# Nanobody recognition of ribosomal RNA small subunit methyltransferase J

The target is ribosomal RNA small subunit methyltransferase J from Aeromonadales, and the sequence used here may represent a single domain of it.

Target sequence: MLKIQIEDNSPFKDAALDVMSYIDRHSLKFENELLLKVGQKIVLELSDDSITPLDFEIDLFRDKLLWRLAHSGKNSEAVCRAVIGKTVKPLVFDATAGLGRESIILQSAGCQVYMFERNPVIWLLLKSAMTHAENNTEILSSLKNGLPHLTSLGSVAEQLKNGEKLPEPDVIYYDPMFPQRTKSALVKKDMRVFHEIVGFDQDTTEYANFLLTVAKHHLVVKRPSNEPPLELNLRRSSFVDGKACRFDCYFCGN

The binder is a nanobody of 118 residues, with three binding loops called CDR1, CDR2 and CDR3.

Starting nanobody: QVQLQESGGGLVQAGGSLRLSCAGSGRFNRMYEFAWFRQAPGKEREFVSSINALDNSTVYRDSVKGRFTIARDNAANAVYLQMNSLKPEDTAVYYCAAGRFRSESYYWGQGTQVTVSS

Backbone model:
Amino acid sequence: MLKIQIEDNSPFKDAALDVMSYIDRHSLKFENELLLKVGQKIVLELSDDSITPLDFEIDLFRDKLLWRLAHSGKNSEAVCRAVIGKTVKPLVFDATAGLGRESIILQSAGCQVYMFERNPVIWLLLKSAMTHAENNTEILSSLKNGLPHLTSLGSVAEQLKNGEKLPEPDVIYYDPMFPQRTKSALVKKDMRVFHEIVGFDQDTTEYANFLLTVAKHHLVVKRPSNEPPLELNLRRSSFVDGKACRFDCYFCGN
Amino acid sequence: QVQLQESGGGLVQAGGSLRLSCAGSGRFNRMYEFAWFRQAPGKEREFVSSINALDNSTVYRDSVKGRFTIARDNAANAVYLQMNSLKPEDTAVYYCAAGRFRSESYYWGQGTQVTVSS
Repeated sequence: MLKIQIEDNSPFKDAALDVMSYIDRHSLKFENELLLKVGQKIVLELSDDSITPLDFEIDLFRDKLLWRLAHSGKNSEAVCRAVIGKTVKPLVFDATAGLGRESIILQSAGCQVYMFERNPVIWLLLKSAMTHAENNTEILSSLKNGLPHLTSLGSVAEQLKNGEKLPEPDVIYYDPMFPQRTKSALVKKDMRVFHEIVGFDQDTTEYANFLLTVAKHHLVVKRPSNEPPLELNLRRSSFVDGKACRFDCYFCGN
Repeated sequence: QVQLQESGGGLVQAGGSLRLSCAGSGRFNRMYEFAWFRQAPGKEREFVSSINALDNSTVYRDSVKGRFTIARDNAANAVYLQMNSLKPEDTAVYYCAAGRFRSESYYWGQGTQVTVSS
């Protein structure tokens, strides 16, 4: 069960109301007790029967990401090599924005990134994180290419069905396995919120094939290193190896 | 590039039926929208019907609504136009078209003649 507590003066009140409406319209259910605290920032309180509840928030720059961006080039990141390839400053849809890390990396490398997130809890947390970054002059001065754009709540397909006017992306980045990865006890706790939400109605292959019809140049699908590429309507054109993962590229343009 | 080839046209009496087929290359499944257009002699090419890749939603010209049905078969790399209750005013060359997301232009087939006699 999800509870949402909205402070009267929260700058996120309207976003939280949109999330509540979305949850109601889709009859979303949550297996564990979750509390969203909607104040001057958005925090998720996770209940654990064996441990004191921990507050979780998305903070894009506490994991030294800002320092990493300042000291890294675009060719040092496997995701950037896969997404950018031979394109010049591509417009990129991050179809599975999640915690926003890849979107920030891609934006810093010169992409214009549009973030999509269908999980209403994660979307609110990401909204809070993006708003904080937008109001932080130190962060903004460190990001010569600005911040990625967080779109409305919902997947690419959902927003198109709702009549949203989306631009034509050069590249789409899709991580179908994002909710299933774990890295640490803290990351494992973060990933519980992904596992508790009603899943996407279409299978991964079917959705990736739809994304191929939207991308101008190519689709990048993140995979575990030991898993075969998705068998799409187009055979994988190339791939880039990352750390414990692989980025499969499907060239759908000329 | 996408190559489109129409078939199934011909001569039919008014009130009859025809099924047009549009076969495409393997890249056919990467198109966002598929459409049928038609052009009668001396007239501009006009929209007949479309179907999209998002949710297979369809659009029909008012004059064919209820008589024509567009369908898509991804496994066959094909789009179909079932034309029922044909009228002499449906006589035209019918063109299959495919478009990419947000594209300003279509890829076009060569067309197939449909002639409806009284």

Residues are numbered sequentially along each chain, without an antibody numbering scheme. The site on the target includes helical residues between A157 and K161 and between F210 and V214, the strand residue F251, and neighbouring loops. Every structure and binding outcome here is a computational prediction, and none is a laboratory measurement. Each candidate is made from the incumbent, the best design so far, and is compared with it.

## R to M at position 30, N to T at 52, R to S at 102

This candidate swaps R to M at position 30 in CDR1, N to T at 52 in CDR2, and R to S at 102 in CDR3. Predicted affinity improves greatly, and it becomes the incumbent.

The binder's R30 hydrogen-bonds to the backbone of target F251 and C252. M30 instead packs against target L212, N233, L234 and C252, a largely nonpolar group suited to methionine, while binder R27 picks up a bond to the F251 backbone. Binder D55 also gains a salt bridge with target K161.

Position 52 makes no steady contact with either residue. S102 gives up the arginine's bond to the backbone of target L166 and only grazes E168, and binder R100 loses its bond to target K216. The new packing may contribute, but no single swap can take the credit.

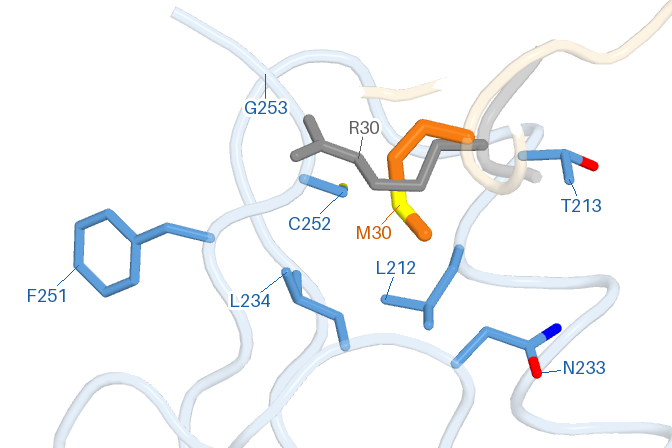
R to M at position 30 near target L212, N233, L234 and C252, with the old side chain gray, the new one orange and target residues blue. Throughout, dashed lines are the polar contacts of just the one model drawn; a bond that most other predictions lack is treated as absent in the text.

## L to M at position 54

With L swapped to M at position 54 in CDR2, the variant is predicted to bind more weakly than the incumbent, which stays.

L54 rests against target A157, L160, K161 and F210, whereas methionine keeps only A157 and F210. The D55 salt bridge and some packing by binder M30 and A53 also disappear, despite new contacts from binder R100 and F101. Branched leucine probably fits this helical surface better than a linear chain does.

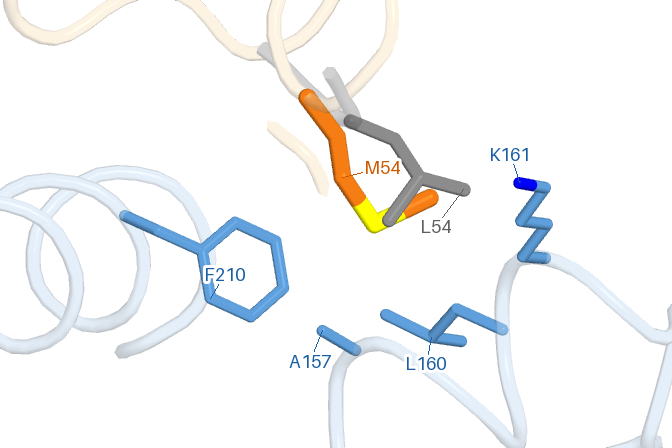
L to M at position 54, beside target A157, L160, K161 and F210.

## R to Y at position 27

The variant with R to Y at position 27 in CDR1 associates less readily in the model, so the swap is dropped.

R27 hydrogen-bonds to the backbone of target F251 and C252. Tyrosine merely brushes target C252, G253 and N254, although binder R100 gains a bond to C252. Arginine offers backbone carbonyls several donors on a flexible arm, which a rigid ring seems unable to imitate.

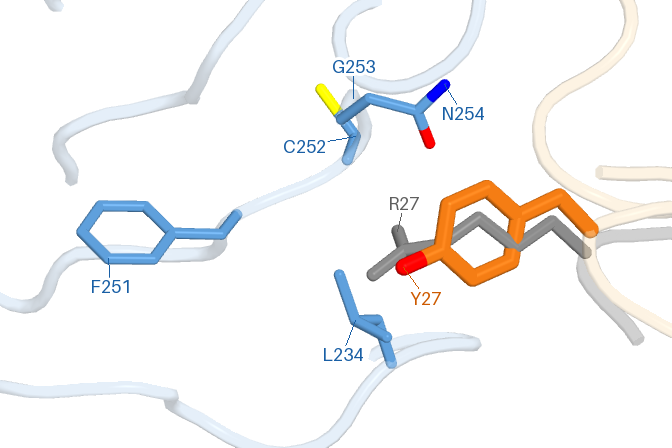
R to Y at position 27, near target F251, C252, G253 and N254.

## F to G at position 101

The swap is F to G at position 101 in CDR3. Computed affinity falls sharply, and the incumbent stands.

F101 lies against target L160, E168, P169 and V214, bridging two helices and a loop. The glycine variant cannot be placed on the target with confidence. Removing the ring probably takes away a hydrophobic anchor, and glycine may also loosen CDR3.

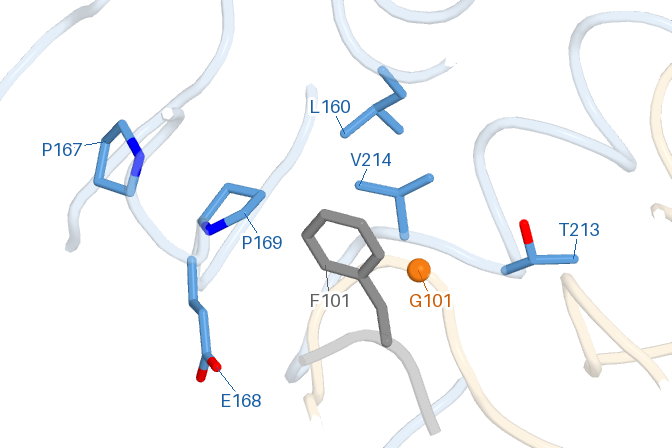
F to G at position 101, among target L160, E168, P169 and V214.

## Y to N at position 32

Swapping Y to N at position 32 in CDR1 gives far weaker predicted binding than the incumbent's, and tyrosine is retained.

Y32 packs against target T213 and V214, while the asparagine variant has no reliable bound arrangement. A short polar amide is presumably a poor substitute for a broad ring over these methyl-bearing side chains.

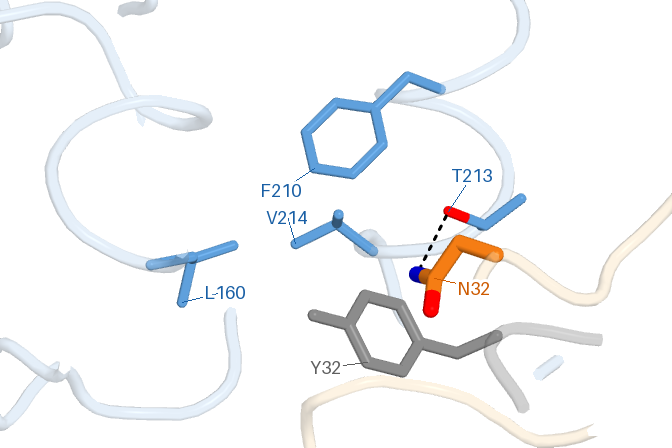
Y to N at position 32, beside target T213 and V214.

## N to L at position 29

The variant with N to L at position 29 in CDR1 is predicted to associate more readily with the target, and it becomes the incumbent.

Both side chains pack against target N233, so the contacts do not explain the gain. Leucine may offer a better packing surface or a more favorable loop shape.

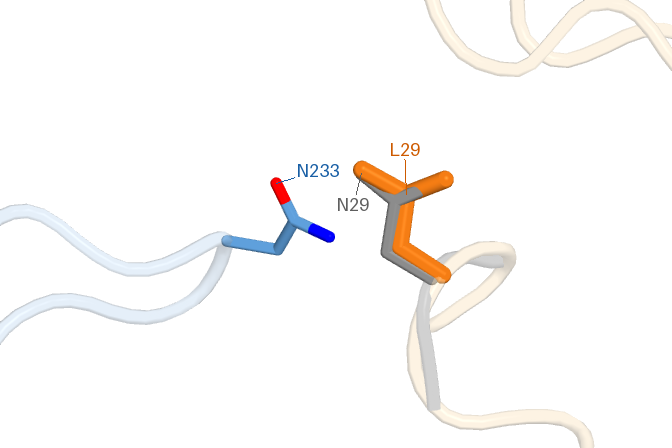
N to L at position 29, next to target N233.

## L to P at position 29

Position 29 now changes from L to P. Modelled affinity worsens, and leucine stays.

Proline also touches target N233, so again the contacts leave the difference unexplained. Its ring restricts the backbone and removes an amide hydrogen, which could disturb CDR1.

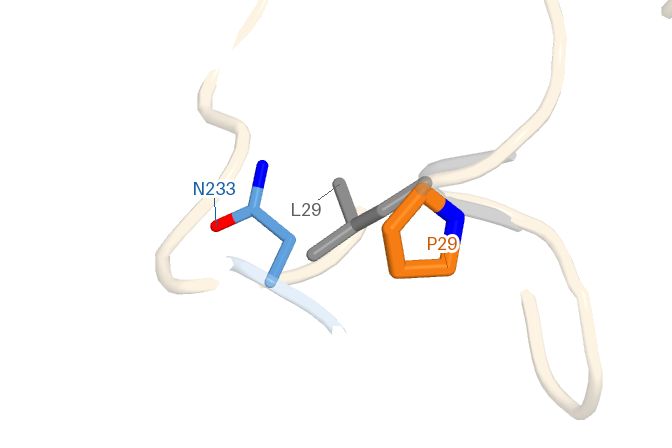
L to P at position 29, next to target N233.

## S to K at position 102

With S swapped to K at position 102, the candidate is expected to bind more tightly than the incumbent, and it takes over.

Serine touches only target E168. Lysine packs along target P167 and E168 and hydrogen-bonds to the backbone of L166, restoring a bond that the starting arginine makes. Length and a terminal donor probably explain the gain. Although E168 is acidic, no salt bridge appears.

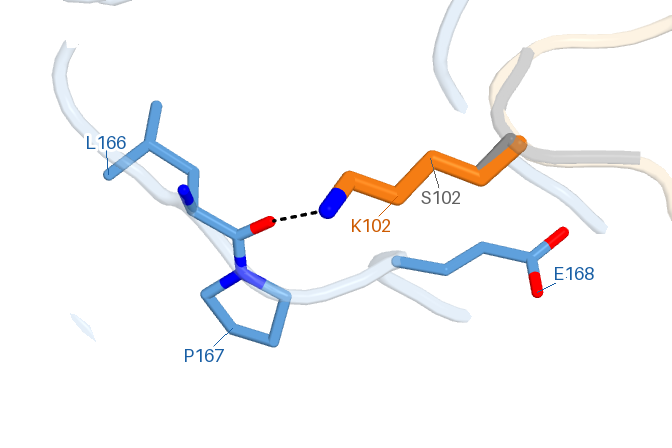
S to K at position 102, alongside target L166, P167 and E168.

## Y to G at position 32, R to I at 100, F to L at 101

This candidate combines Y to G at position 32, R to I at 100, and F to L at 101. It is predicted to associate far less readily, and none of the swaps is kept.

In the incumbent, binder R100 hydrogen-bonds to the backbone of target L212 and A215, Y32 covers T213 and V214, and F101 meets L160, P169 and V214. The variant lacks both rings and the arginine's donors, and no dependable complex emerges. The loss cannot be divided among the swaps, so it does not show whether leucine alone would serve at 101.

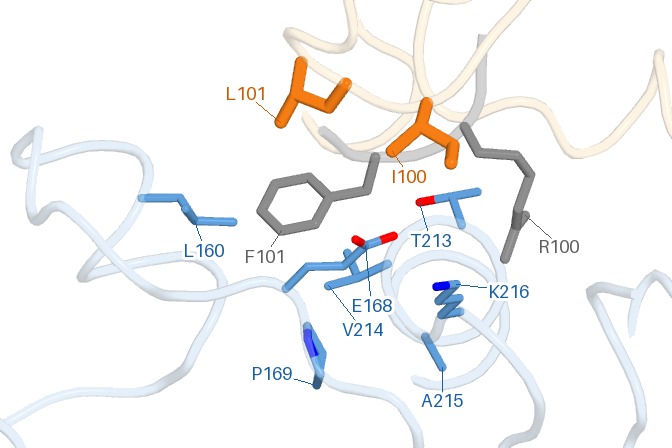
F to L at position 101 and R to I at 100, laid onto the earlier design's pose near target L160, P169, V214 and A215.

## R to M at position 27

The swap is R to M at position 27. Predicted affinity drops steeply, and the incumbent holds.

Methionine has much of arginine's length but cannot donate the side-chain hydrogen bonds to target F251 and C252, and the variant's placement is uncertain. Together with the tyrosine result, this suggests that the position needs well-placed donors more than bulk.

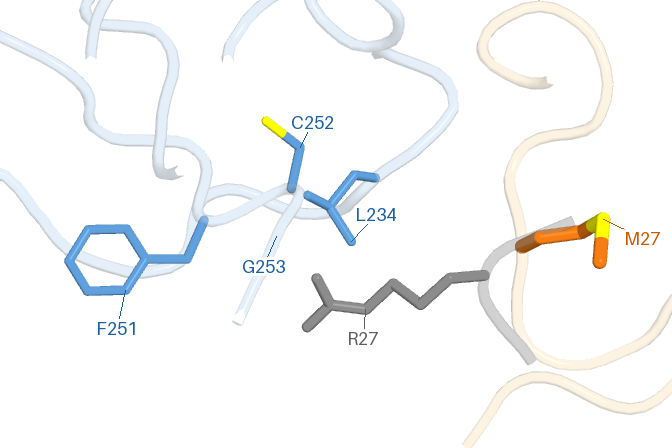
R to M at position 27, laid onto the earlier design's pose near target F251 and C252.

## L to D at position 54

Against the incumbent, the variant with L to D at position 54 binds far more weakly in the model and is set aside.

Leucine's partners are target A157, L160, K161 and F210, and with aspartate the model finds no convincing way to dock. The nearby lysine might seem to invite an acid, but the patch is mostly nonpolar, and burying a charge there is probably costly. The milder loss with methionine fits this reading.

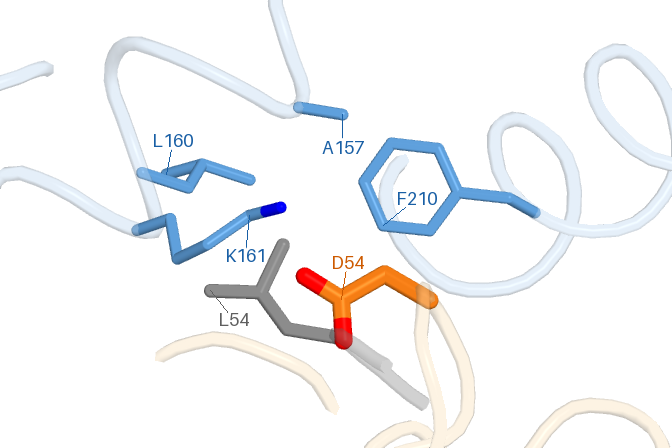
L to D at position 54, beside target A157, L160, K161 and F210.

## R to Y at position 100

Swapping R to Y at position 100 in CDR3 makes the predicted association less favorable, so arginine remains.

The hydrogen bonds to the backbone of target L212 and A215 vanish, leaving tyrosine in glancing contact with target N254. Its single hydroxyl apparently cannot reach the acceptors that arginine uses.

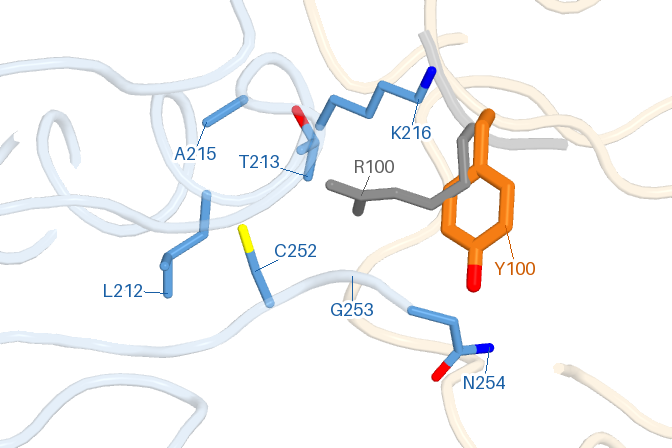
R to Y at position 100, near target L212, A215 and N254.

## Y to M at position 32

Position 32 changes from Y to M. Computed affinity declines, and the swap is not carried forward.

Where tyrosine packs against target T213 and V214, methionine only skims them and F210. Binder R27 gains packing on target C252, but the A53 contact with T213, the K102 contact with P167 and the D55 salt bridge are lost. The penalty is smaller than with asparagine, suggesting that nonpolar bulk partly substitutes for the ring.

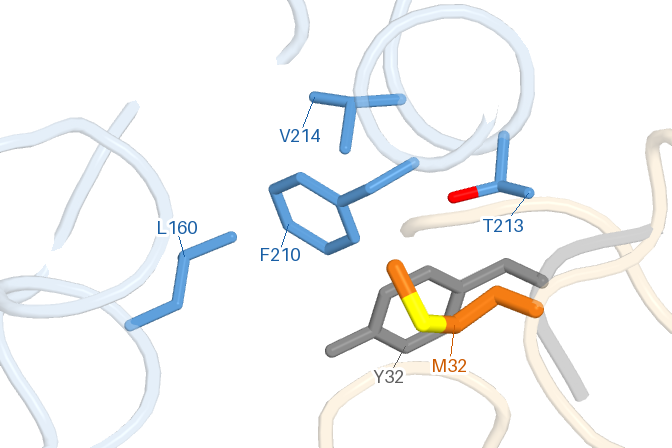
Y to M at position 32, near target F210, T213 and V214.

## R to M at position 100

With R swapped to M at position 100, predicted binding is weaker than the incumbent's, and the design is unchanged.

Methionine makes no lasting contact in place of the bonds to target L212 and A215. Since tyrosine also falls short, the charged, hydrogen-bonding tip of arginine is probably what counts.

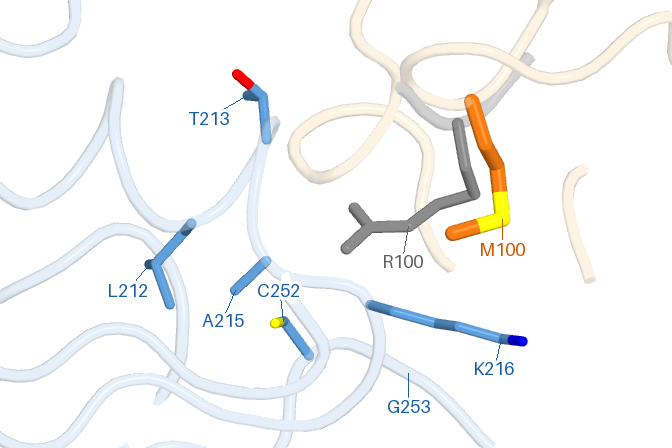
R to M at position 100, near target L212 and A215.

## M to D at position 30

The variant with M to D at position 30 is predicted to associate much less readily, and methionine is kept.

Aspartate still touches target L234 and adds a hydrogen bond to the G253 backbone, but it loses methionine's packing on L212, N233 and C252. The new bond apparently cannot repay the lost packing and the cost of a charge near nonpolar groups.

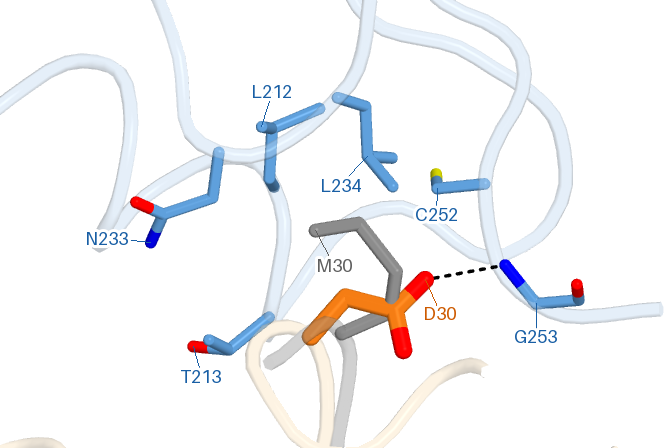
M to D at position 30, among target L212, N233, L234, C252 and G253.

## The resulting nanobody

The best design overall is the candidate that introduces K102. It differs from the start by N to L at position 29, R to M at 30, N to T at 52, and R to K at 102. Its predicted binding is far better than the start's, and its interface is modelled with confidence.

Final nanobody: QVQLQESGGGLVQAGGSLRLSCAGSGRFLMMYEFAWFRQAPGKEREFVSSITALDNSTVYRDSVKGRFTIARDNAANAVYLQMNSLKPEDTAVYYCAAGRFKSESYYWGQGTQVTVSS

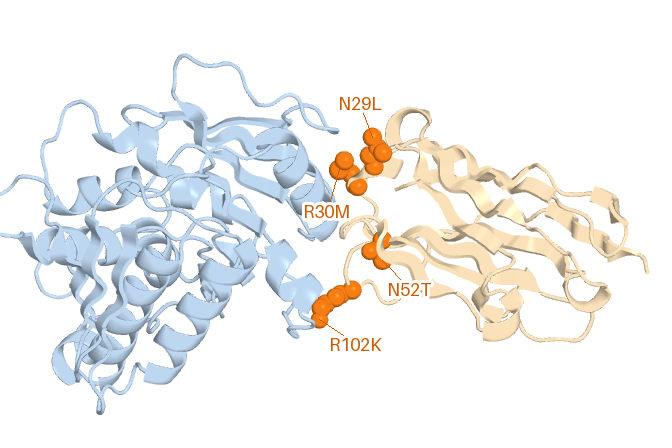
The whole final complex, with the target pale blue, the binder pale orange and the side chains that differ from the start as orange spheres.

## What the target wants from a binder

The predictions favor nonpolar side chains of the right shape at four binder positions. These are methionine at 30 against target L212, L234 and C252; tyrosine at 32 over T213 and V214; leucine at 54 against A157, L160 and F210; and phenylalanine at 101 against L160, P169 and V214.

They also favor long, basic side chains that reach the target's backbone: arginine at 27 for F251 and C252, arginine at 100 for L212 and A215, and lysine at 102 for L166. Leucine is preferred at 29, for reasons the contacts leave open. Binder A53 and D55 add packing on target T213 and a salt bridge with K161, though neither is tested by a swap.

The predictions argue against acids at 30 and 54, small residues in place of the rings at 32 and 101, and proline at 29. Methionine is no general substitute either: it lowers predicted affinity at 27, 32, 54 and 100, where hydrogen bonding or a particular shape appears to matter.